# Antibody Fv variants against a UPF0033 domain-containing protein

The starting design is an antibody Fv directed at a UPF0033 domain-containing protein.

Target: MATQILDCIGLKCPQPSLKVTILAAKMKPGDVLEVVADCATFEKDIREWCGRAKKTLLWVREEGAKTKRIQIKF

Starting design: VH: QVQLVQSGAEVKKPGASVKVSCKGSGYTFDNHTMHWVRQAPGQRLEWIGEIDPLLPVTKYNQKFKGRVTLTVDISASTAYMELSSLRSEDTAVYYCARRDPLIGLGIWGQGTLVTVSS VL: DVVMTQSPLSLPVTPGEPASISCRSSQSLRHRKNTYPLNWYLQKPGQSPQLLIYGGSNRFSGVPDRFSGSGSGTDFTLKISRVEAEDVGVYYCMQNLELFYTFGQGTKVEIK

Co-folded model of the target and the binder:
Amino acid sequence: MATQILDCIGLKCPQPSLKVTILAAKMKPGDVLEVVADCATFEKDIREWCGRAKKTLLWVREEGAKTKRIQIKF
Amino acid sequence: QVQLVQSGAEVKKPGASVKVSCKGSGYTFDNHTMHWVRQAPGQRLEWIGEIDPLLPVTKYNQKFKGRVTLTVDISASTAYMELSSLRSEDTAVYYCARRDPLIGLGIWGQGTLVTVSS
Amino acid sequence: DVVMTQSPLSLPVTPGEPASISCRSSQSLRHRKNTYPLNWYLQKPGQSPQLLIYGGSNRFSGVPDRFSGSGSGTDFTLKISRVEAEDVGVYYCMQNLELFYTFGQGTKVEIK
């Protein structure tokens, strides 16, 4: 089990969830992906992605006015 | 260890183009944006742009838009910066740098001197 | 664009003495809870920049504790508690508040 960090700062929504989709094919069960982004719908987009992909959103952390960090368990 | 290794120095004439490479090792290349920064002699560092290797998408400092192209080759873990229509004021050391989302530009390449002279 | 202004631009020092470098931004850099998108770099002669401080006050891995960063809003300071010969070079502050990064002019630290 390993935690990967995915840099999505500066991307436009929903590009962070697109990157998560691309990386999901390489993730193993139990892996954790930690995504950091600053676009407006980031949290909403990732919650919807987790619902569709049946993956667990572990937590959301605010890091400032625009920046959030989200962990996803695969 | 995480490393960024850049291609060697270039000497160019005005109007030509240059393409600098930056090979990353010791980390998952796809997961991090690659940034390019230059430093003309005696001048401050100047951000050129960034590329997300996975999508890919680019962002450019407007000063360079139209003359700079950033690309990646994921299979070679290599980023490229191409600057066209070179002028003497483009003489600088060009750096690649990897961004970490907590830190910013923490890992830098060794730099590539590009000299533009008539 | 966020303009970064450093002072002094030249700082001759004696080994063992403290040094202080100021960096001011043209607009407030507050965008994270209790952190600022403000980094300090040292560029030693003939080398690429190396990160010293990130987030206004956090030392990067391997950076000696004689280096410290402080400040908030528009006004930031890098301090070296006891300058060593290996600390010579040009120090830069950098901001990454929004879409792209801007750097200060640099402060050249040299042994007098």

All structures and outcomes here are computed predictions, with no experimental confirmation. Numbering is sequential along each chain, and binder residues are labelled heavy or light.

Heavy N31, T33, R99 and P101 surround the target strand carrying D7. Heavy L54 and L55 lie against the target helix, where heavy D52 and D30 form salt bridges with target K19 and K26, respectively. The light chain meets the target loop around G64. Each mutant is built on and compared with the reference, the best design so far.

## Heavy L55->V

Heavy L55->V is predicted to be damaging. The leucine rests against target L11, Q15, L18 and K19. Valine may be too short to fill this patch, although the mutant cannot be placed reliably.

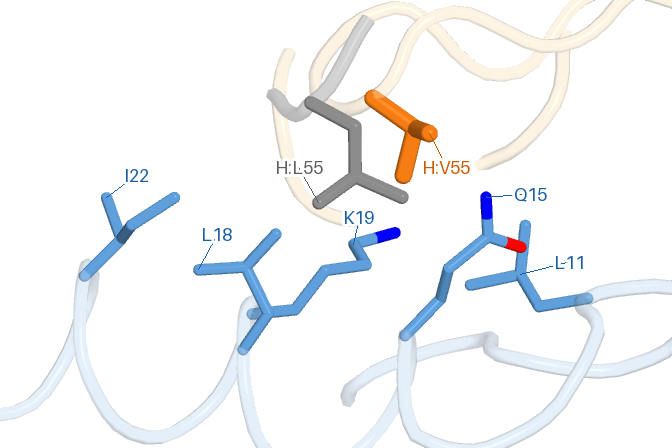
Heavy L55->V, with the old side chain gray, the new one orange, and target L11, Q15, L18, K19 and I22 blue. Each close-up shows one of several predicted models, with close polar atoms joined by dashes; the text counts only contacts that most of the models share.

## Heavy T28->N

With heavy T28->N, the modelled interaction gets much stronger, and this mutant becomes the reference. The CDR-H1 threonine has no consistent partner, whereas asparagine reaches target Q4. Heavy L102 gains target V36 and heavy L54 loses target I22. These small shifts hardly explain so large an effect.

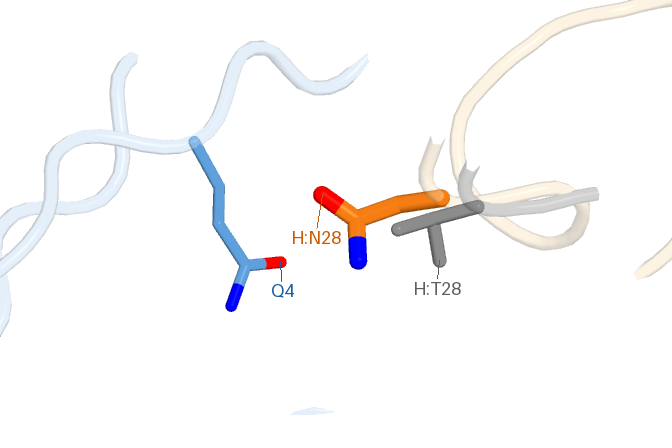
Heavy T28->N beside target Q4.

## Heavy L102->I

Heavy L102->I is less likely to bind, by the model. This CDR-H3 side chain trades target V36 and E63 for R69. Despite added contacts elsewhere, heavy T33 loses its hydrogen bond to target D7, suggesting that branching nearer the backbone shifts the fit.

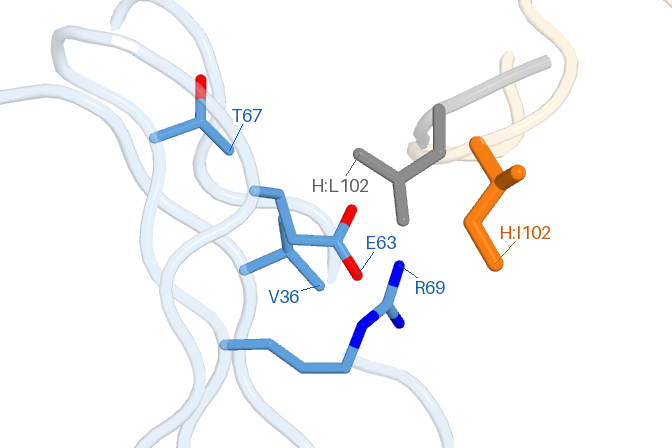
Heavy L102->I with target V36, E63, T67 and R69.

## Heavy N31->S + heavy R99->S

Combining heavy N31->S + heavy R99->S is predicted to be severely damaging, leaving no dependable binding geometry. In the reference, the asparagine hydrogen-bonds along target Q4, I5 and D7, and the arginine pairs with D7. Serines lack that reach and charge, but neither substitution is isolated.

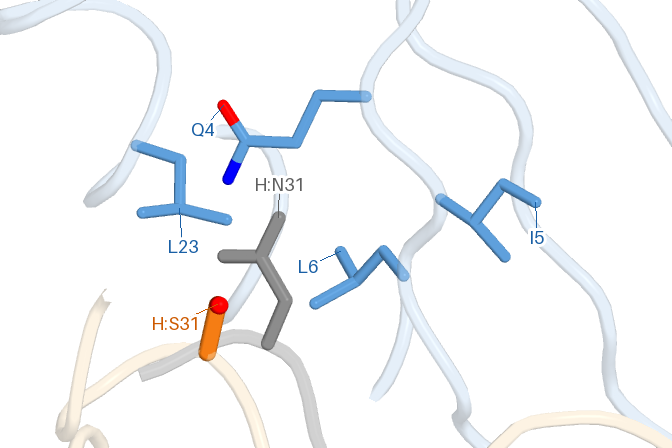
Heavy N31->S with target Q4, I5, L6 and L23.

## Heavy N31->W + light H31->W

The modelled interaction weakens with heavy N31->W + light H31->W. Heavy W31 covers target Q4, L6, L23 and L33 but gives up the strand hydrogen bonds, while light W31 loses a faint contact with target A65. Bulk may be a poor replacement for polar pairing here.

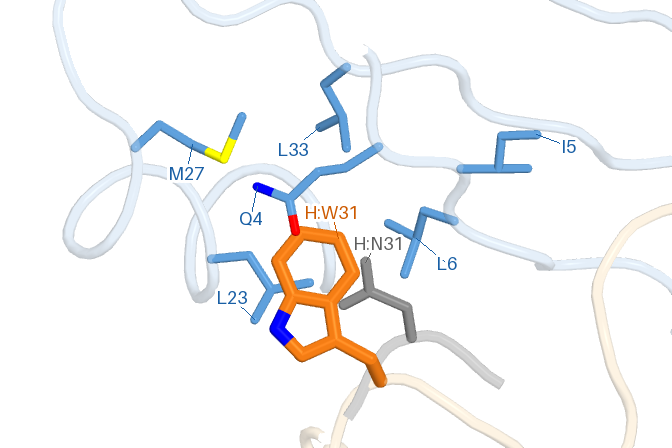
Heavy N31->W among target Q4, I5, L6, L23, M27 and L33.

## Heavy T33->N + light R32->S

Heavy T33->N + light R32->S makes binding less likely, by the model. Heavy position 33 exchanges its hydrogen bond to target D7 for a glancing contact with K19. Light position 32 loses marginal contacts with target E63 and G64. Either change could be responsible.

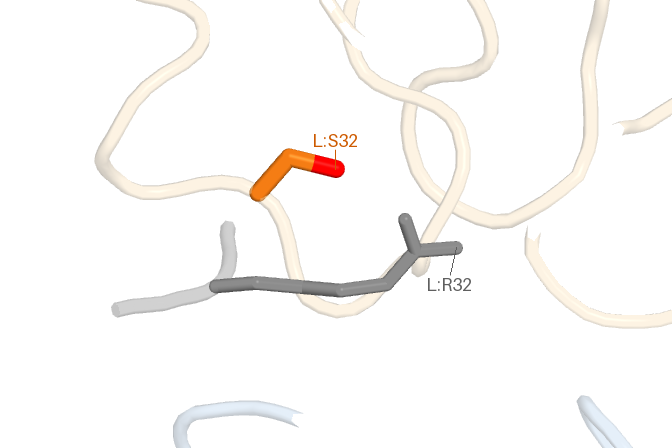
Light R32->S, with the old binder superimposed on the new pose and no target residue close enough to draw.

## Heavy D52->Y + heavy P101->A

Heavy D52->Y + heavy P101->A is predicted to be damaging. Tyrosine contacts target I9, G10 and L11, hydrogen-bonding to the I9 backbone, but forfeits the K19 salt bridge. Alanine loses target I5 while gaining a backbone hydrogen bond to D7. The gains apparently fail to offset the losses.

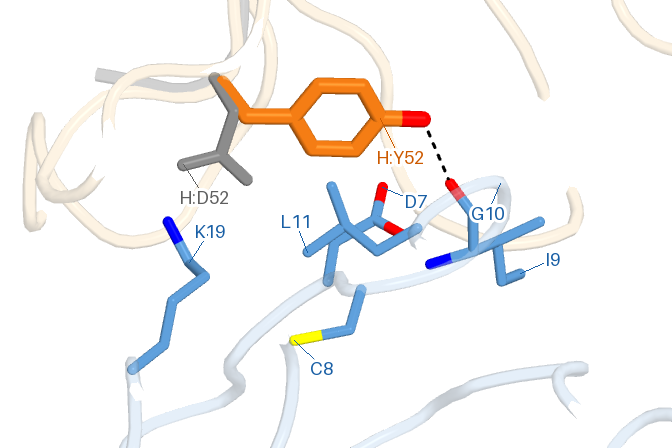
Heavy D52->Y with target D7, C8, I9, G10, L11 and K19.

## Heavy T33->N

On its own, heavy T33->N weakens the modelled interaction. The hydrogen bond to target D7 again disappears, as does the contact between heavy L102 and target V36. The threonine hydroxyl probably meets the carboxylate in a geometry that the longer amide cannot reproduce.

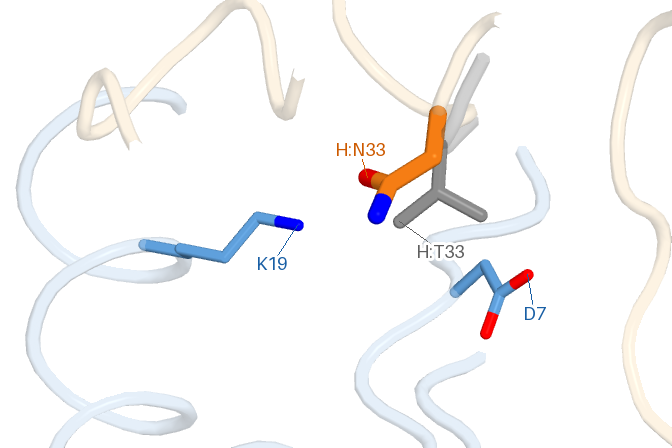
Heavy T33->N near target D7 and K19.

## Heavy D52->I + heavy V57->Y

By the model, heavy D52->I + heavy V57->Y is far less likely to bind, and its placement is uncertain. Isoleucine cannot form the salt bridge to target K19, and tyrosine adds bulk where valine only grazes target Q15. Both CDR-H2 changes may contribute.

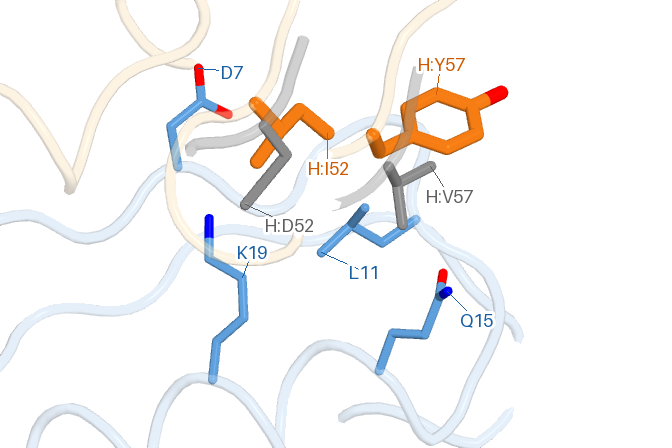
Heavy D52->I + heavy V57->Y with target D7, L11, Q15 and K19.

## Heavy V57->I

Heavy V57->I is predicted to be tolerated, leaving the reference unchanged. Valine skims target Q15, and isoleucine skims both L11 and Q15, presumably too lightly for the extra carbon to matter.

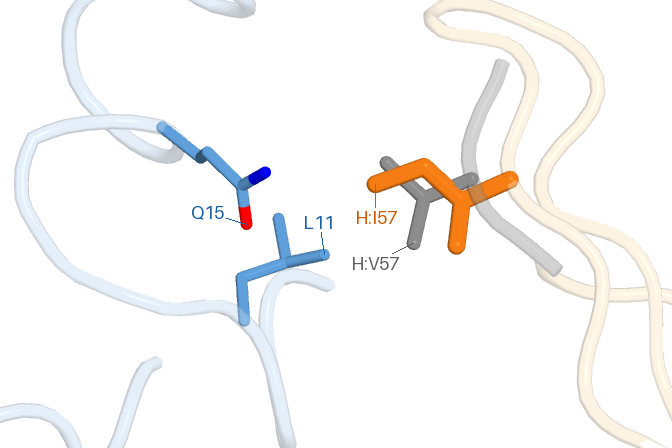
Heavy V57->I beside target L11 and Q15.

## Heavy D30->E + heavy H32->Y

Heavy D30->E + heavy H32->Y is predicted to be advantageous, and both substitutions enter the reference. Glutamate keeps the salt bridge to target K26, tyrosine settles against target I5 where histidine only brushes it, and heavy L54 regains target I22. Better hydrophobic coverage is a plausible cause, though neither substitution can be credited alone.

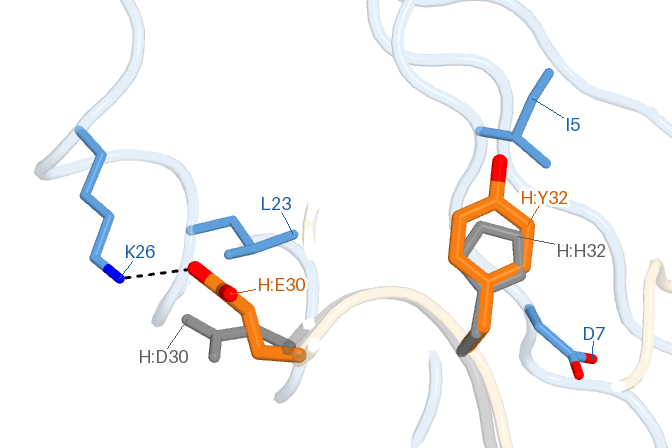
Heavy D30->E + heavy H32->Y with target I5, D7, L23 and K26.

## Heavy R99->K

The modelled interaction gets weaker with heavy R99->K. Lysine preserves the salt bridge to target D7 and the hydrogen bond to the I9 backbone, but no longer lies against I9. Heavy T33 also loses its bond to target D7. Arginine's broad, flat end seems to offer more than charge.

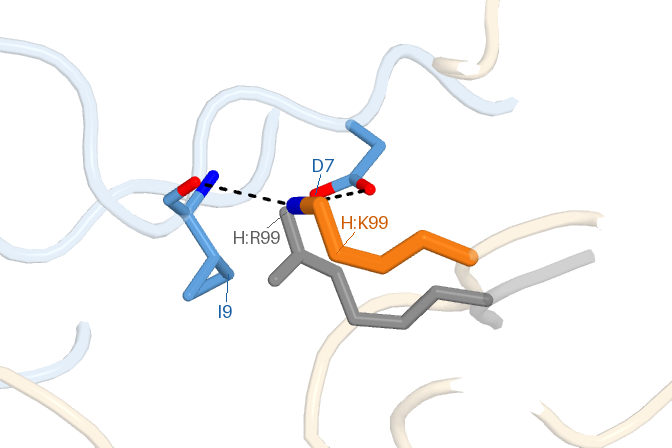
Heavy R99->K beside target D7 and I9.

## Heavy L102->G + light P37->R

Heavy L102->G + light P37->R leaves predicted binding about level and is not carried forward. Glycine gives up close contact with target V36, E63 and R69, and arginine just reaches target T67, where proline has no partner. New hydrogen bonds may compensate, including one from the heavy P101 backbone to target R69.

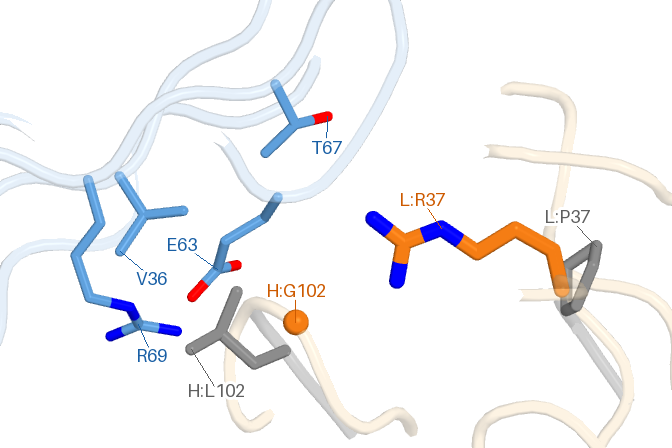
Heavy L102->G + light P37->R with target V36, E63, T67 and R69.

## Heavy D52->T

Heavy D52->T lowers the modelled likelihood of binding. Threonine touches target L11 and K19 but cannot replace aspartate's salt bridge, and heavy T33 loses its bond to target D7. A new hydrogen bond from the heavy P53 backbone to target K19 appears insufficient to replace the charge.

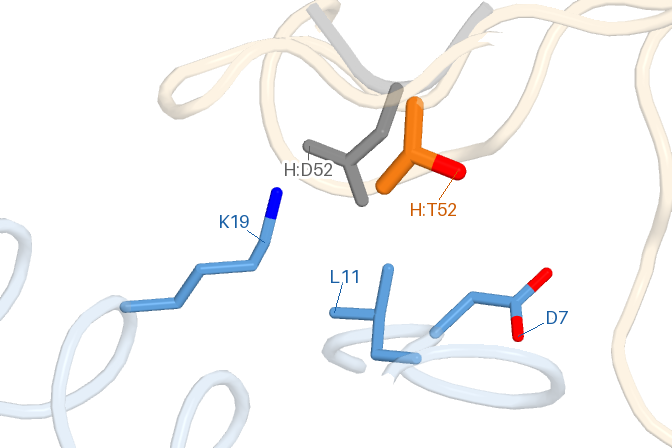
Heavy D52->T with target D7, L11 and K19.

## Heavy L102->G + light R32->S

With heavy L102->G + light R32->S, the modelled interaction gets stronger, giving a new reference. Serine sits against target G64 and A65, whereas arginine only grazes A65. Glycine again sheds leucine's close contacts as the heavy P101 backbone bonds to target R69. Smaller residues may allow a closer approach, but each also occurs in a mutant that brings no gain, so the credit stays with the pair.

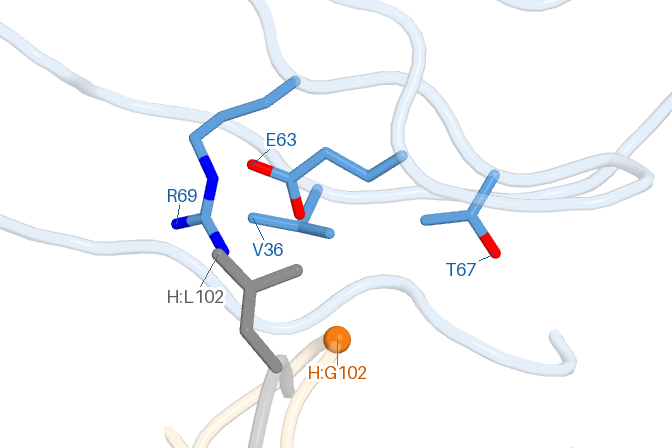
Heavy L102->G near target V36, E63, T67 and R69.

## Heavy D52->T + heavy R99->K

Heavy D52->T + heavy R99->K is predicted to be highly damaging. Threonine loses the salt bridge to target K19, while lysine holds target D7 but lets go of I9. Each is unfavorable alone in the previous reference, and their costs appear to accumulate.

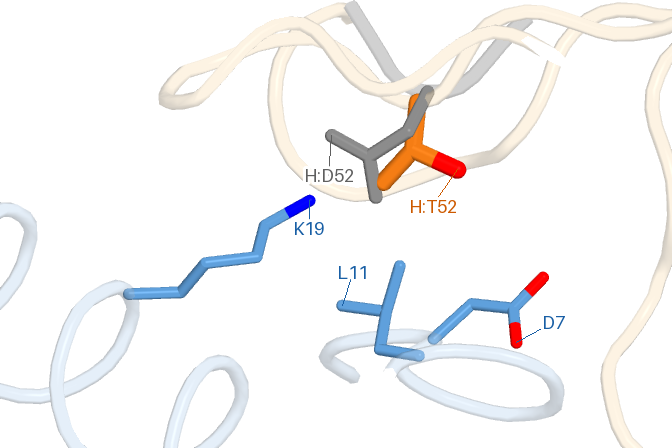
Heavy D52->T in the double mutant, with target D7, L11 and K19.

## Heavy P101->V + heavy G102->F

The modelled interaction becomes far weaker with heavy P101->V + heavy G102->F. Valine loses proline's contact with target I5 and its backbone bond to R69. Phenylalanine covers target V36, E63, T67 and R69, yet heavy Y32 and T33 lose their hold on target I5 and D7. A bulkier CDR-H3 may lever CDR-H1 away from the strand.

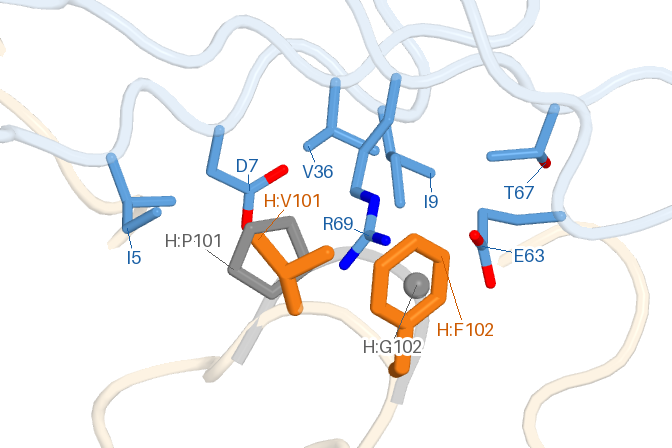
Heavy P101->V + heavy G102->F with target I5, D7, I9, V36, E63, T67 and R69.

## Light S32->D

Light S32->D is predicted to be tolerated and is not retained. Aspartate keeps serine's contact with target A65 but loses G64, suggesting some latitude at this edge.

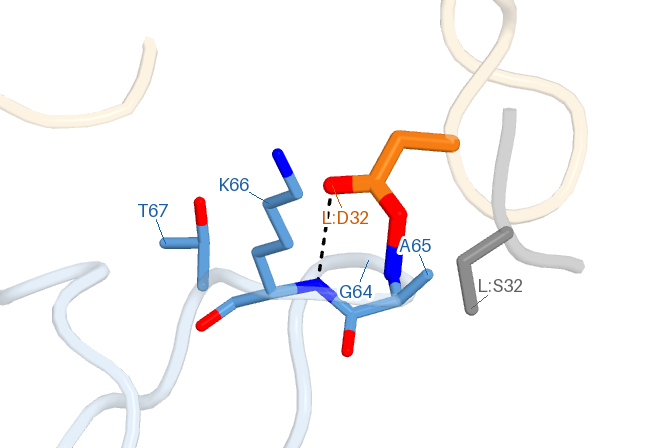
Light S32->D beside target G64, A65, K66 and T67.

## The final design and the target's preferences

The best design carries heavy T28->N + heavy D30->E + heavy H32->Y + heavy L102->G + light R32->S. By the model, it is far more likely to bind than the start, and its interface is confidently predicted.

Final design: VH: QVQLVQSGAEVKKPGASVKVSCKGSGYNFENYTMHWVRQAPGQRLEWIGEIDPLLPVTKYNQKFKGRVTLTVDISASTAYMELSSLRSEDTAVYYCARRDPGIGLGIWGQGTLVTVSS VL: DVVMTQSPLSLPVTPGEPASISCRSSQSLRHSKNTYPLNWYLQKPGQSPQLLIYGGSNRFSGVPDRFSGSGSGTDFTLKISRVEAEDVGVYYCMQNLELFYTFGQGTKVEIK

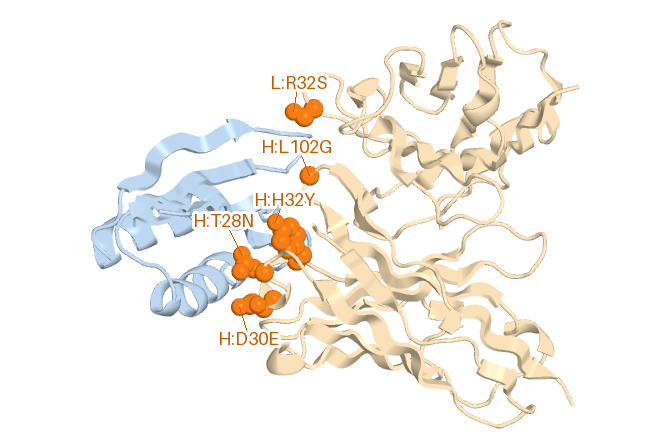
The final complex, with the target pale blue, the binder pale orange and side chains that differ from the start as orange spheres.

The predictions favor precise polar pairing around target D7: asparagine at heavy 31, threonine at heavy 33 and arginine at heavy 99. Heavy Y32 and P101 cover the neighboring target I5, and asparagine is strongly preferred to threonine at heavy 28.

Along the helix, the favored design sets aspartate at heavy 52 against target K19 and an acidic heavy 30 against target K26, with leucines at heavy 54 and 55 covering the hydrophobic surface. Near target G64 and R69, it combines glycine at heavy 102 with a small polar residue at light 32.

The predictions argue against removing the charge at heavy 52, shortening heavy 55, or enlarging heavy 101 and 102 together. Even conservative substitutions at heavy 33 and 99 are disfavored, and added contacts elsewhere do not appear to make up for disturbed hydrogen bonds to the target strand.